The binder covers a stretch of a HAD family hydrolase where a helix, bearing exposed aromatic, methionine and charged side chains, runs into a loop and the start of another helix.

Target sequence: MNKLSFRGKNIIIFDLDGTIVRLPVDWMSLREKLFDEYKKTYRENCSFESISTCLNKIVEKNDEEVLENFFEIIRQYELENIYDNQPIKETIFFLDNLEKFGLSKSVKLAILSLNTRKAILSSLKLAKIIDKFDYIIGREDVRKWKPDPEGILRIQDFYKAKKEEMIYFGDLKKDILTGKSAGIDVFFIADLINFVNKKRGI

Starting 84-residue minibinder: SAREAVRRFAFTADADASDARRLLRKLARETGLDDDADLSDSDDDDGVSYSPRAKARILRRLHASGVLSDAEFRFLKSRLFPPP

A model of the two together, with the target as the first chain:
């Protein structure tokens, strides 16, 4: 509904997968592995259709050692083919050329992602943009995952920012719900891609 | 037939998870892979869908049998098992 504008924006938050890069992860095989591990551990079924929903059940049991094991499984799958990771050209162009889009040098960039921290850092390093990001929230860094606003609120607290100066980009409906729940401007990454292409005359 | 269903399906960016689920159901029925499949209700579309484990089993068998090409398999896999 709102038109994309960077006026008054000092904090820009990005999802990773589907927004900055496309991660080559076998999400089918990961879900099967997580299902089997959960059943082995608890003798209960959780489908891992939503990975976060099943991980939240582990959080509710206060099983931090088990939770860390599940993070490790996810991390291994996310890293398996990390070098086949593909940057999203329009997003990279935006990040490399902020001044062309009316953003000051003082703007702060952050990541909010359901990917593990090592997969995020590896992806940013491979895309040669890791030094552009000031604050990174990955899978391991929160216990209330998207669409819960915990991650955005932690980014807000880190920068001591007002909600009006924050904007979030993601590729899924849960990202939109996350931004709305936090009370900040949020857009699909497709809106940014269109904005970039229009600015470049494409 | 199963190949006819595959041929009619538009493997394009416009095909979403709901379209992929419908095709998987049709292919499973036509190849007999749905006999013992676990089912679950879906809030997203028109009713019952396969569990993630059943979806994976069916999809792998459709690929191994040659009903799905490598490209068709990868396409359906991406729609049926999206990033978290």
């Amino acid at each position: 509904m709102n038109k994309l504008s960077f006026r008054g924006k000092n904090i820009i938050i990005f999802d990773l997968d589907g927004t900055i890069v496309r991660l080559p992860v076998d999400w089918m095989s990961l879900r099967e592995k997580l299902f089997d591990e959960y059943k082995k551990t608890y003798r209960e079924n959780c489908s891992f259709e939503s990975i976060s929903t099943c991980l939240n059940k582990i959080v509710e049991k206060n099983d931090e050692e088990v939770l860390e094991n599940f993070f490790e499984i996810i991390r291994q799958y996310e890293l398996e083919n990390i070098y086949d990771n593909q940057p999203i050209k329009e997003t990279i162009f935006f990040l490399d050329n902020l001044e062309k889009f009316g953003l000051s040098k003082s703007v702060k960039l952050a990541i909010l992602s359901l990917n593990t921290r090592k997969a995020i850092l590896s992806s940013l390093k491979l895309a040669k943009i890791i030094d552009k990001f000031d604050y990174i929230i990955g899978r391991e860094d929160v216990r209330k995952w998207k669409p819960d606003p915990e991650g955005i609120l932690r980014i807000q607290d880190f920068y001591k920012a007002k909600k009006e100066e924050m904007i979030y980009f993601g590729d899924l409906k849960k990202d939109i719900l996350t931004g709305k729940s936090a009370g900040i401007d949020v857009f699909f990454i497709a809106d940014l891609i269109n904005f970039v292409n229009k600015k470049r005359g494409i | 037939s199963a190949r006819e269903a595959v041929r009619r399906f538009a493997f394009t960016a416009d095909a979403d998870a709901s379209d992929a689920r419908r095709l998987l159901r049709k292919l499973a029925r036509e190849t007999g892979l749905d006999d013992d499949a676990d089912l679950s209700d879906s809030d997203d579309d028109d009713g019952v869908s396969y569990s993630p484990r059943a979806k994976a089993r069916i999809l792998r068998r459709l690929h191994a049998s040659g009903v799905l090409s490598d490209a068709e398999f990868r396409f359906l896999k991406s729609r049926l098992f999206p990033p978290p």

All structures and outcomes here are computed rather than measured, with each change in binding reflecting how a structure prediction model rates that variant's interface.

At the start, the binder's third helix carries Pro52, Arg53, Lys55, Ala56 and Arg60 along the target's Met28-to-Asp36 face and the loop around its Glu49. Binder Lys77, on the fourth helix, pairs with target Asp26, and the binder's tail, Phe81 to Pro84, drapes over target Trp27. Swaps are made in the binder, and each design is compared with the parent, the best design up to that point.

The first design, p.Pro52Arg with p.Pro84Ala, ranks far lower than the parent. Pro52 opens the third helix against target Ser47 and Glu49, while Pro84 ends the chain on target Trp27 and Ile51. The variant has no reliable placement on the target. Losing rigid, nonpolar rings at both sites may be the cause, but the effects cannot be separated.

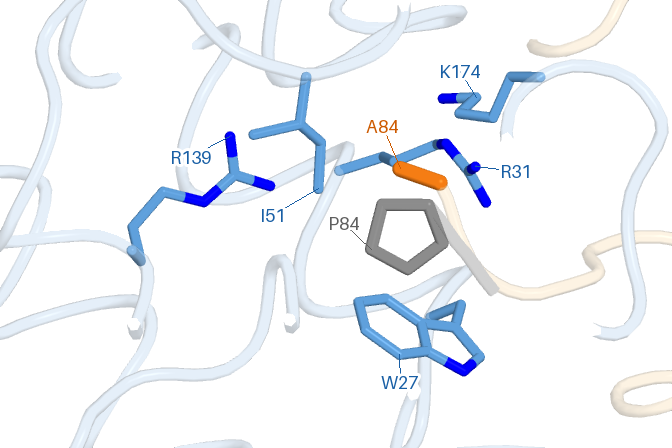
The p.Pro84Ala swap near target Trp27 and Ile51, with the old side chain in gray, the new one in orange and target residues in blue. The close-ups each come from a single predicted structure, whose polar contacts are dashed; the text counts only contacts that most of the models share.

Combining p.Pro52Lys, p.Arg53Phe and p.Lys77Phe is computed to be strongly unfavorable. In the parent, Arg53 lies against target Phe35 and forms a salt bridge with Asp36, and Lys77 touches target Met28 beside its bridge to Asp26. Phenylalanine can keep neither charge pair, and Pro52 is again lost. No dependable complex emerges to show which change matters.

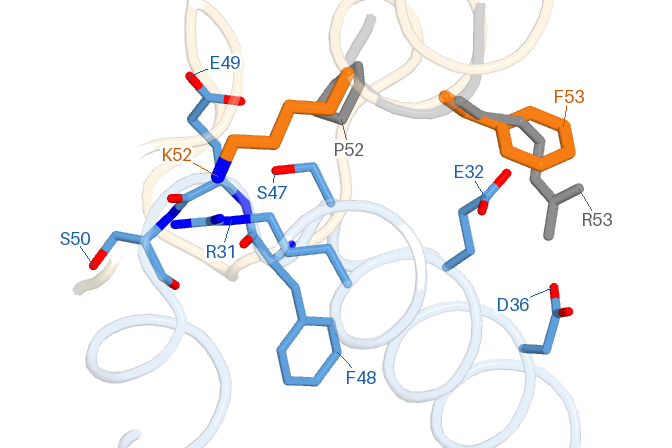
The p.Arg53Phe and p.Pro52Lys swaps near target Asp36, Ser47 and Glu49, with the variant laid onto the parent's pose.

With p.Leu59Val, p.Phe73Val and p.Phe81Asp, computed binding goes down sharply. Leu59 and Phe73, on the third and fourth helices, only graze target Met28, whereas Phe81 rests on both Trp27 and Met28 of the target. The binding mode becomes uncertain. A carboxylate plausibly suits that greasy patch poorly, though the smaller valines could also loosen the binder's own packing.

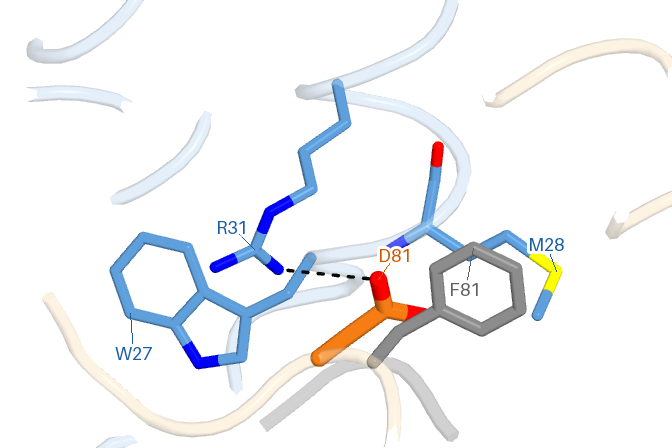
The p.Phe81Asp swap beside target Trp27, Met28 and Arg31.

A design carrying p.Ala56Phe, p.Phe81Leu and p.Pro83Arg is predicted to bind much more weakly. Ala56 sits against target Met28 and Glu32, where a phenyl ring may not fit. In the tail, leucine removes an aromatic face and arginine replaces the proline lying on target Trp27. These explanations remain tentative because the model cannot settle on an arrangement.

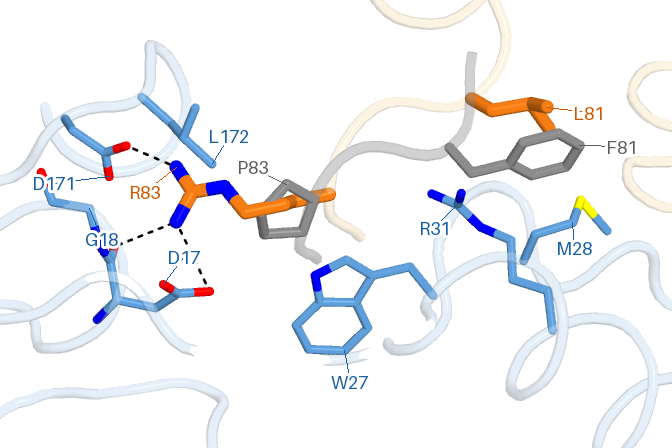
The p.Pro83Arg and p.Phe81Leu swaps near target Trp27, Met28 and Arg31.

The swaps p.Phe73Tyr, p.Phe81Met and p.Pro83Ala together rank far lower. Tyrosine adds a hydroxyl at the edge of the interface, while methionine and alanine keep the tail nonpolar but remove the rings that Phe81 and Pro83 present to target Trp27. With no convincing pose to inspect, one can only infer that shape may matter here as well as hydrophobicity.

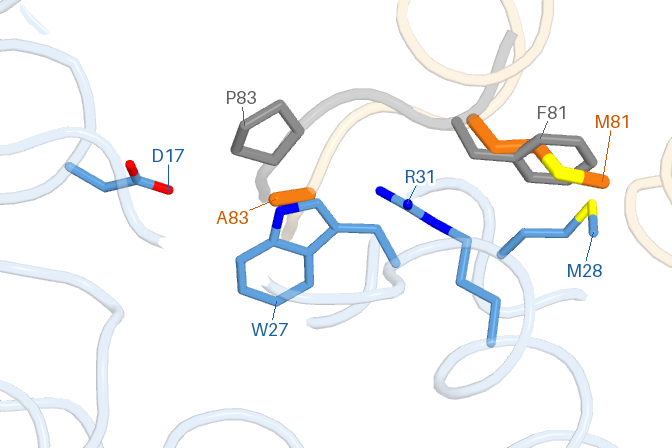
The p.Phe81Met and p.Pro83Ala swaps near target Trp27 and Met28, with the variant laid onto the parent's pose.

Computed binding also goes down steeply for p.Phe81Tyr with p.Pro82Asn, and the binder's position is left undetermined. Pro82 hydrogen bonds to target Arg31 through its backbone. Asparagine could do so too, but lacks the ring that holds that backbone in shape. Alternatively, the tyrosine hydroxyl may be hard to accommodate near target Trp27 and Met28.

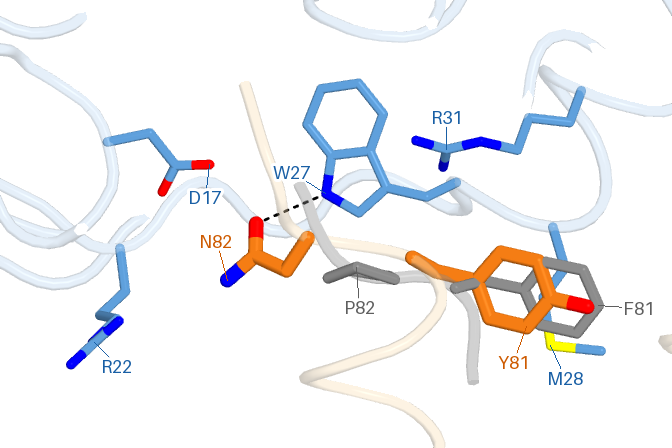
The p.Phe81Tyr and p.Pro82Asn swaps near target Trp27, Met28 and Arg31.

Pairing p.Arg53Lys with p.Lys77Val leaves computed binding about level, and the parent is kept. Lys53 preserves the contact with target Phe35 and the salt bridge to Asp36. Val77 gives up the bridge to target Asp26 but still touches Met28, and binder Phe81 gains contact with target Arg31. In this combination, at least, the charge at position 77 appears dispensable.

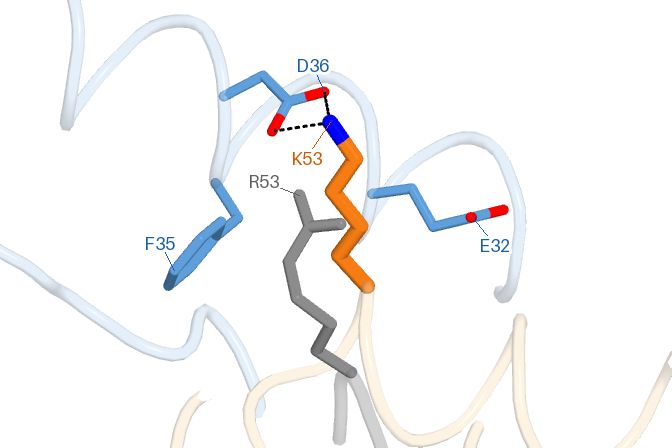
The p.Arg53Lys swap beside target Glu32, Phe35 and Asp36.

The set p.Leu59Thr, p.Arg60Lys and p.Lys77Val is computed to be highly unfavorable. The parent's Arg60 lies on target Met28, hydrogen bonds to Ser29 and pairs with Glu32; lysine keeps all but the hydrogen bond. Thr59 makes no lasting contact, and binder Pro84 leaves target Ile51. Since Val77 is tolerated in the previous design, suspicion falls on the lost guanidinium group or the polar, β-branched threonine within the helix.

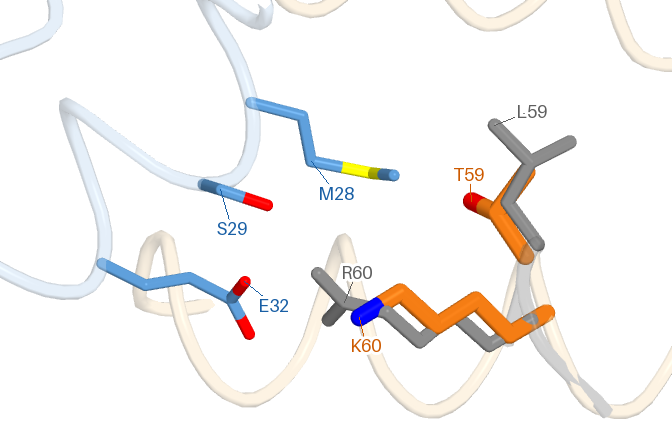
The p.Arg60Lys and p.Leu59Thr swaps near target Met28, Ser29 and Glu32.

Introducing p.Pro52Glu, p.Leu59Arg and p.Arg60Asp gives much weaker predicted binding. Acids now occupy sites that faced target Glu49 and Glu32, and a charge replaces the leucine near target Met28. Repulsion is a reasonable guess, although no trustworthy structure is obtained to check it.

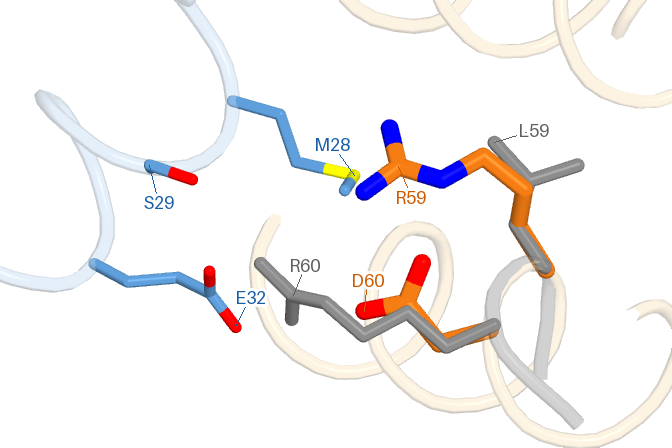
The p.Arg60Asp and p.Leu59Arg swaps near target Met28, Ser29 and Glu32, with the variant laid onto the parent's pose.

The design with p.Leu59Ile, p.Phe81Ile and p.Pro83Lys ranks far below the parent and fails to dock in a well-defined way. Isoleucine keeps positions 59 and 81 hydrophobic but branches near the backbone, and lysine is flexible and charged. Neither new tail residue is likely to reproduce the fit of Phe81 and Pro83 on target Trp27.

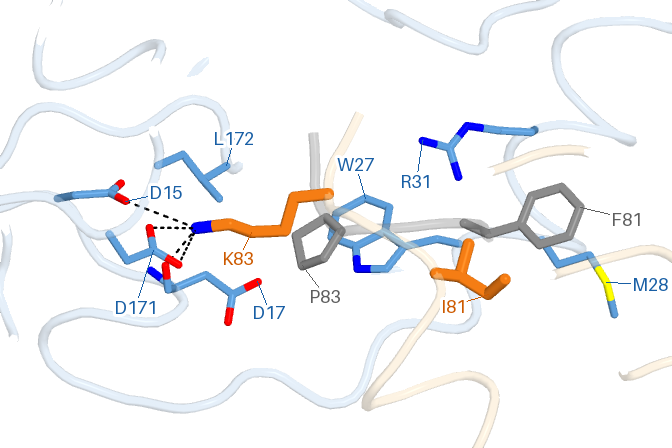
The p.Pro83Lys and p.Phe81Ile swaps near target Trp27, Met28 and Arg31.

For p.Pro52Val, p.Arg53Ala and p.Arg60Ala, computed binding goes down by a wide margin. The alanines strip the third helix of its salt bridges to target Asp36 and Glu32, and valine replaces the proline at its start. The resulting pose is too uncertain to apportion the loss.

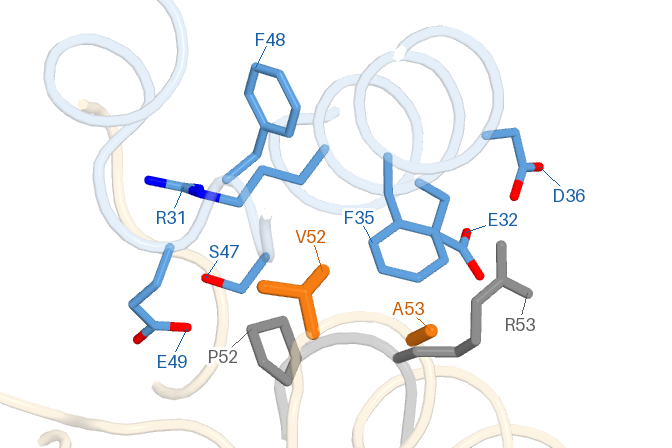
The p.Pro52Val and p.Arg53Ala swaps near target Phe35, Asp36, Ser47 and Glu49.

Together, p.Arg60Lys, p.Lys77Asp and p.Phe81Leu are computed to be very unfavorable. All three sites touch target Met28 in the parent. Aspartate would put a like charge near target Asp26, while Lys60 and Leu81 each recur from designs that rank far lower. Again the model offers no firm placement.

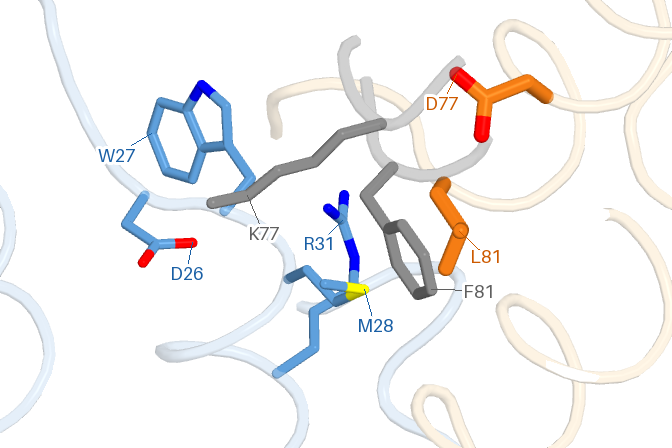
The p.Phe81Leu and p.Lys77Asp swaps near target Asp26, Trp27 and Met28.

The combination p.Asp38Glu, p.Asp41Glu and p.Pro84Asp is predicted to bind more tightly and becomes the parent. Asp84 retains the proline's contacts with target Trp27 and Ile51, adds a hydrogen bond to the Ile51 backbone and forms salt bridges with target Arg139 and Lys174; its own backbone also bonds to Lys174. An acidic chain end evidently complements this basic site. In a loop, the longer Glu38 reaches target Phe35 and pairs with Lys39, where aspartate had no stable contact, while Glu41 on the first strand just brushes target Ser47. Binder Ser40 and Ser51 now meet target Phe35, and binder Ser42 hydrogen bonds to target Glu49. Both regions may contribute.

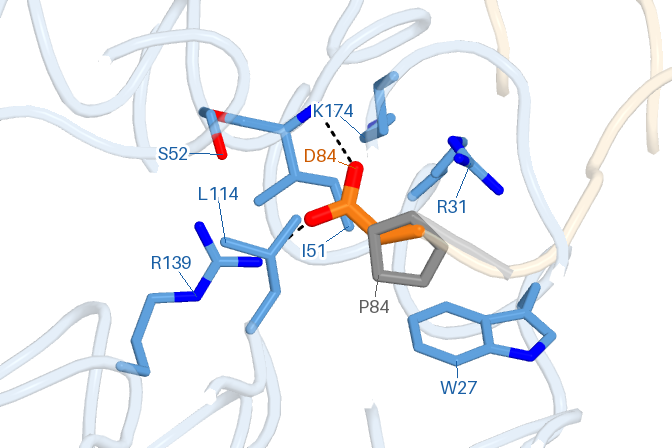
The p.Pro84Asp swap among target Trp27, Ile51, Ser52, Arg139 and Lys174.

Against this parent, p.Glu38Arg with p.Phe73Ala ranks lower. Arg38 loses the contacts with target Phe35 and Lys39, as might be expected of a positive charge facing lysine, and Ala73 no longer reaches target Met28. Also gone are the binder's links from Ser40 to target Phe35, Ser42 to target Glu49, and the Asp84 salt bridge to target Lys174.

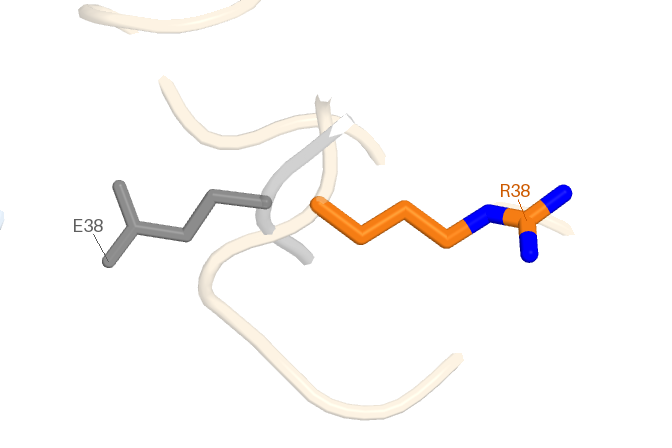
The p.Glu38Arg swap, with the old binder laid onto the new pose and no target residue near enough to draw.

Computed binding goes down with p.Glu38Ser, p.Glu41Gly and p.Leu59Val. Ser38 and Gly41 make no persistent target contacts, although Val59 sits more firmly on target Met28 than leucine did. The same Ser40, Ser42 and Asp84 interactions disappear from the binder. Because neutral serine shares this pattern with arginine, loss of the glutamate's hold is a likelier common cause than repulsion alone, though neither design isolates it.

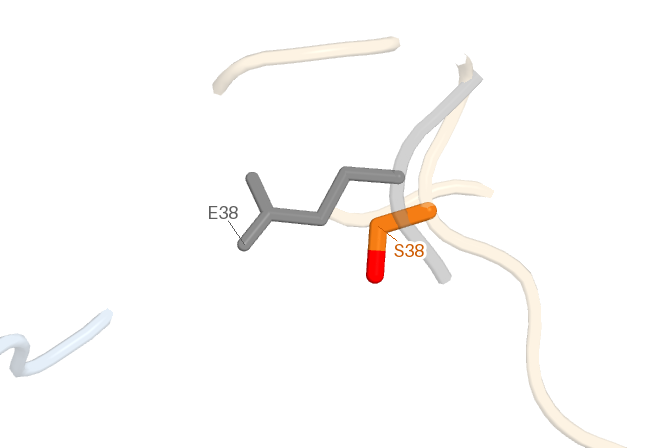
The p.Glu38Ser swap, with the old binder laid onto the new pose and no target residue within drawing range.

A design with p.Leu39Ile, p.Lys77Glu and p.Phe81Leu is predicted to bind far more weakly, with no clear binding mode. Leu39, on the first strand, only skims target Asn45. The more probable liabilities are an acid facing target Asp26 and the removal of the phenyl ring, which in this parent contacts target Trp27, Met28 and Arg31.

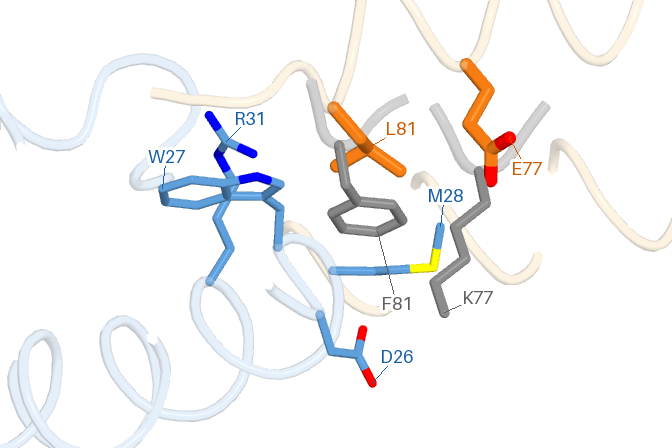
The p.Phe81Leu and p.Lys77Glu swaps beside target Asp26, Trp27, Met28 and Arg31.

The swaps p.Ser40Val, p.Asp45Glu and p.Ser49Thr are computed to be favorable and are carried forward. On the first strand, Val40 keeps serine's contacts with target Phe35 and Asn45 and adds Ser47. Valine favors strands and offers a nonpolar surface to the aromatic ring, which may explain the gain. Binder Glu45, in a loop, still makes no steady contact, and Thr49 on the second strand remains in marginal touch with target Glu49. The gain comes despite binder Lys55 losing its salt bridge to that glutamate.

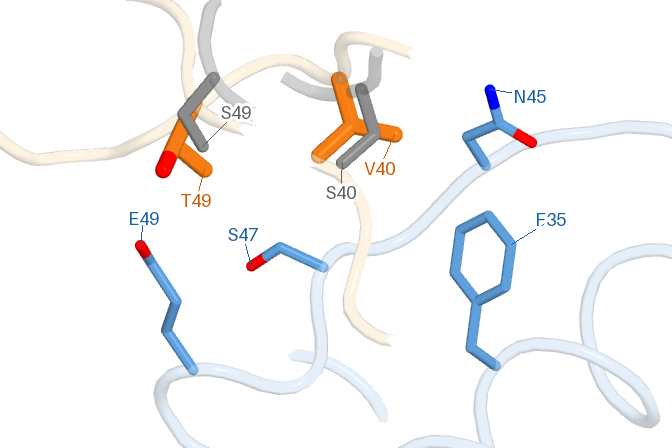
The p.Ser40Val and p.Ser49Thr swaps near target Phe35, Asn45, Ser47 and Glu49.

Adding p.Arg53Pro and p.Leu59Met makes computed binding go up, and both are retained. Pro53 trades the salt bridge with target Asp36 for packing against Phe35. Proline is well tolerated in a helix's first turn and may stiffen this one. Met59, like leucine, hardly reaches target Met28. Nearby, binder Asp43 gains a hydrogen bond to target Ser47, and the backbones of binder Asp43 and Asp44 bond to target Glu49, while Asp84 loses contact with target Trp27. The bridge to Asp36 is thus not required here, though the credit cannot be divided between the swaps.

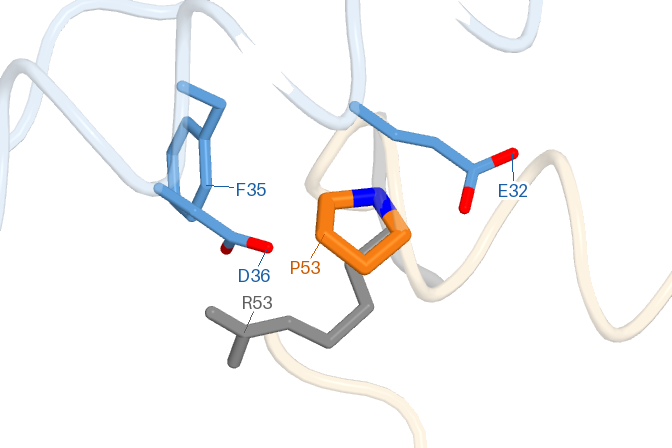
The p.Arg53Pro swap beside target Glu32, Phe35 and Asp36.

This design is the best overall and ranks far higher than the start, with a confidently predicted interface. It carries p.Asp38Glu, p.Ser40Val, p.Asp41Glu, p.Asp45Glu, p.Ser49Thr, p.Arg53Pro, p.Leu59Met and p.Pro84Asp.

Final sequence: SAREAVRRFAFTADADASDARRLLRKLARETGLDDDAELVESDDEDGVTYSPPAKARIMRRLHASGVLSDAEFRFLKSRLFPPD

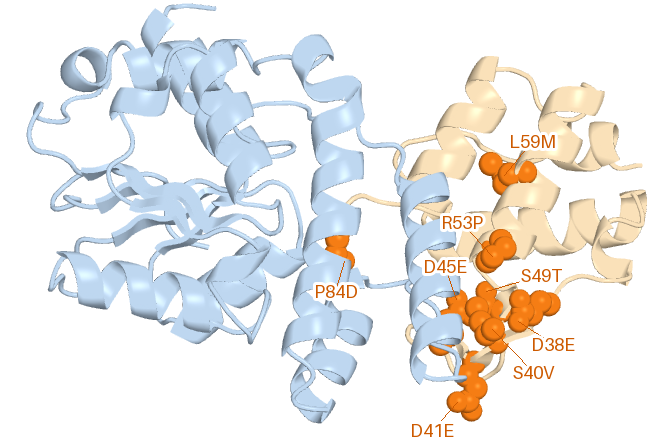
The whole final complex, with the target in pale blue, the binder in pale orange and side chains that differ from the start as orange spheres.

The predictions favor a binder that covers both of this target's hydrophobic patches and matches the charges around them. At target Trp27 and Met28, they favor Phe81 followed by Pro82 and Pro83, with a small Ala56 and an Arg60 that also engages target Ser29 and Glu32. At target Phe35, they favor compact side chains such as Val40, Pro52 and Pro53. Acids suit binder position 38, facing target Lys39, and position 84, facing target Arg139 and Lys174. Binder residues 42 to 44 supply hydrogen bonds to target Ser47 and Glu49, despite the like charges of Asp43 and Asp44 near that glutamate. The salt bridges from binder positions 53, 55 and 77 appear expendable. The changes to avoid are acids at 60 or 77, bulk at 56, loss of Glu38, and replacement of Pro52, Arg60 or residues 81 to 83. Each of these appears only alongside other swaps, so the predictions argue against them without establishing their individual costs.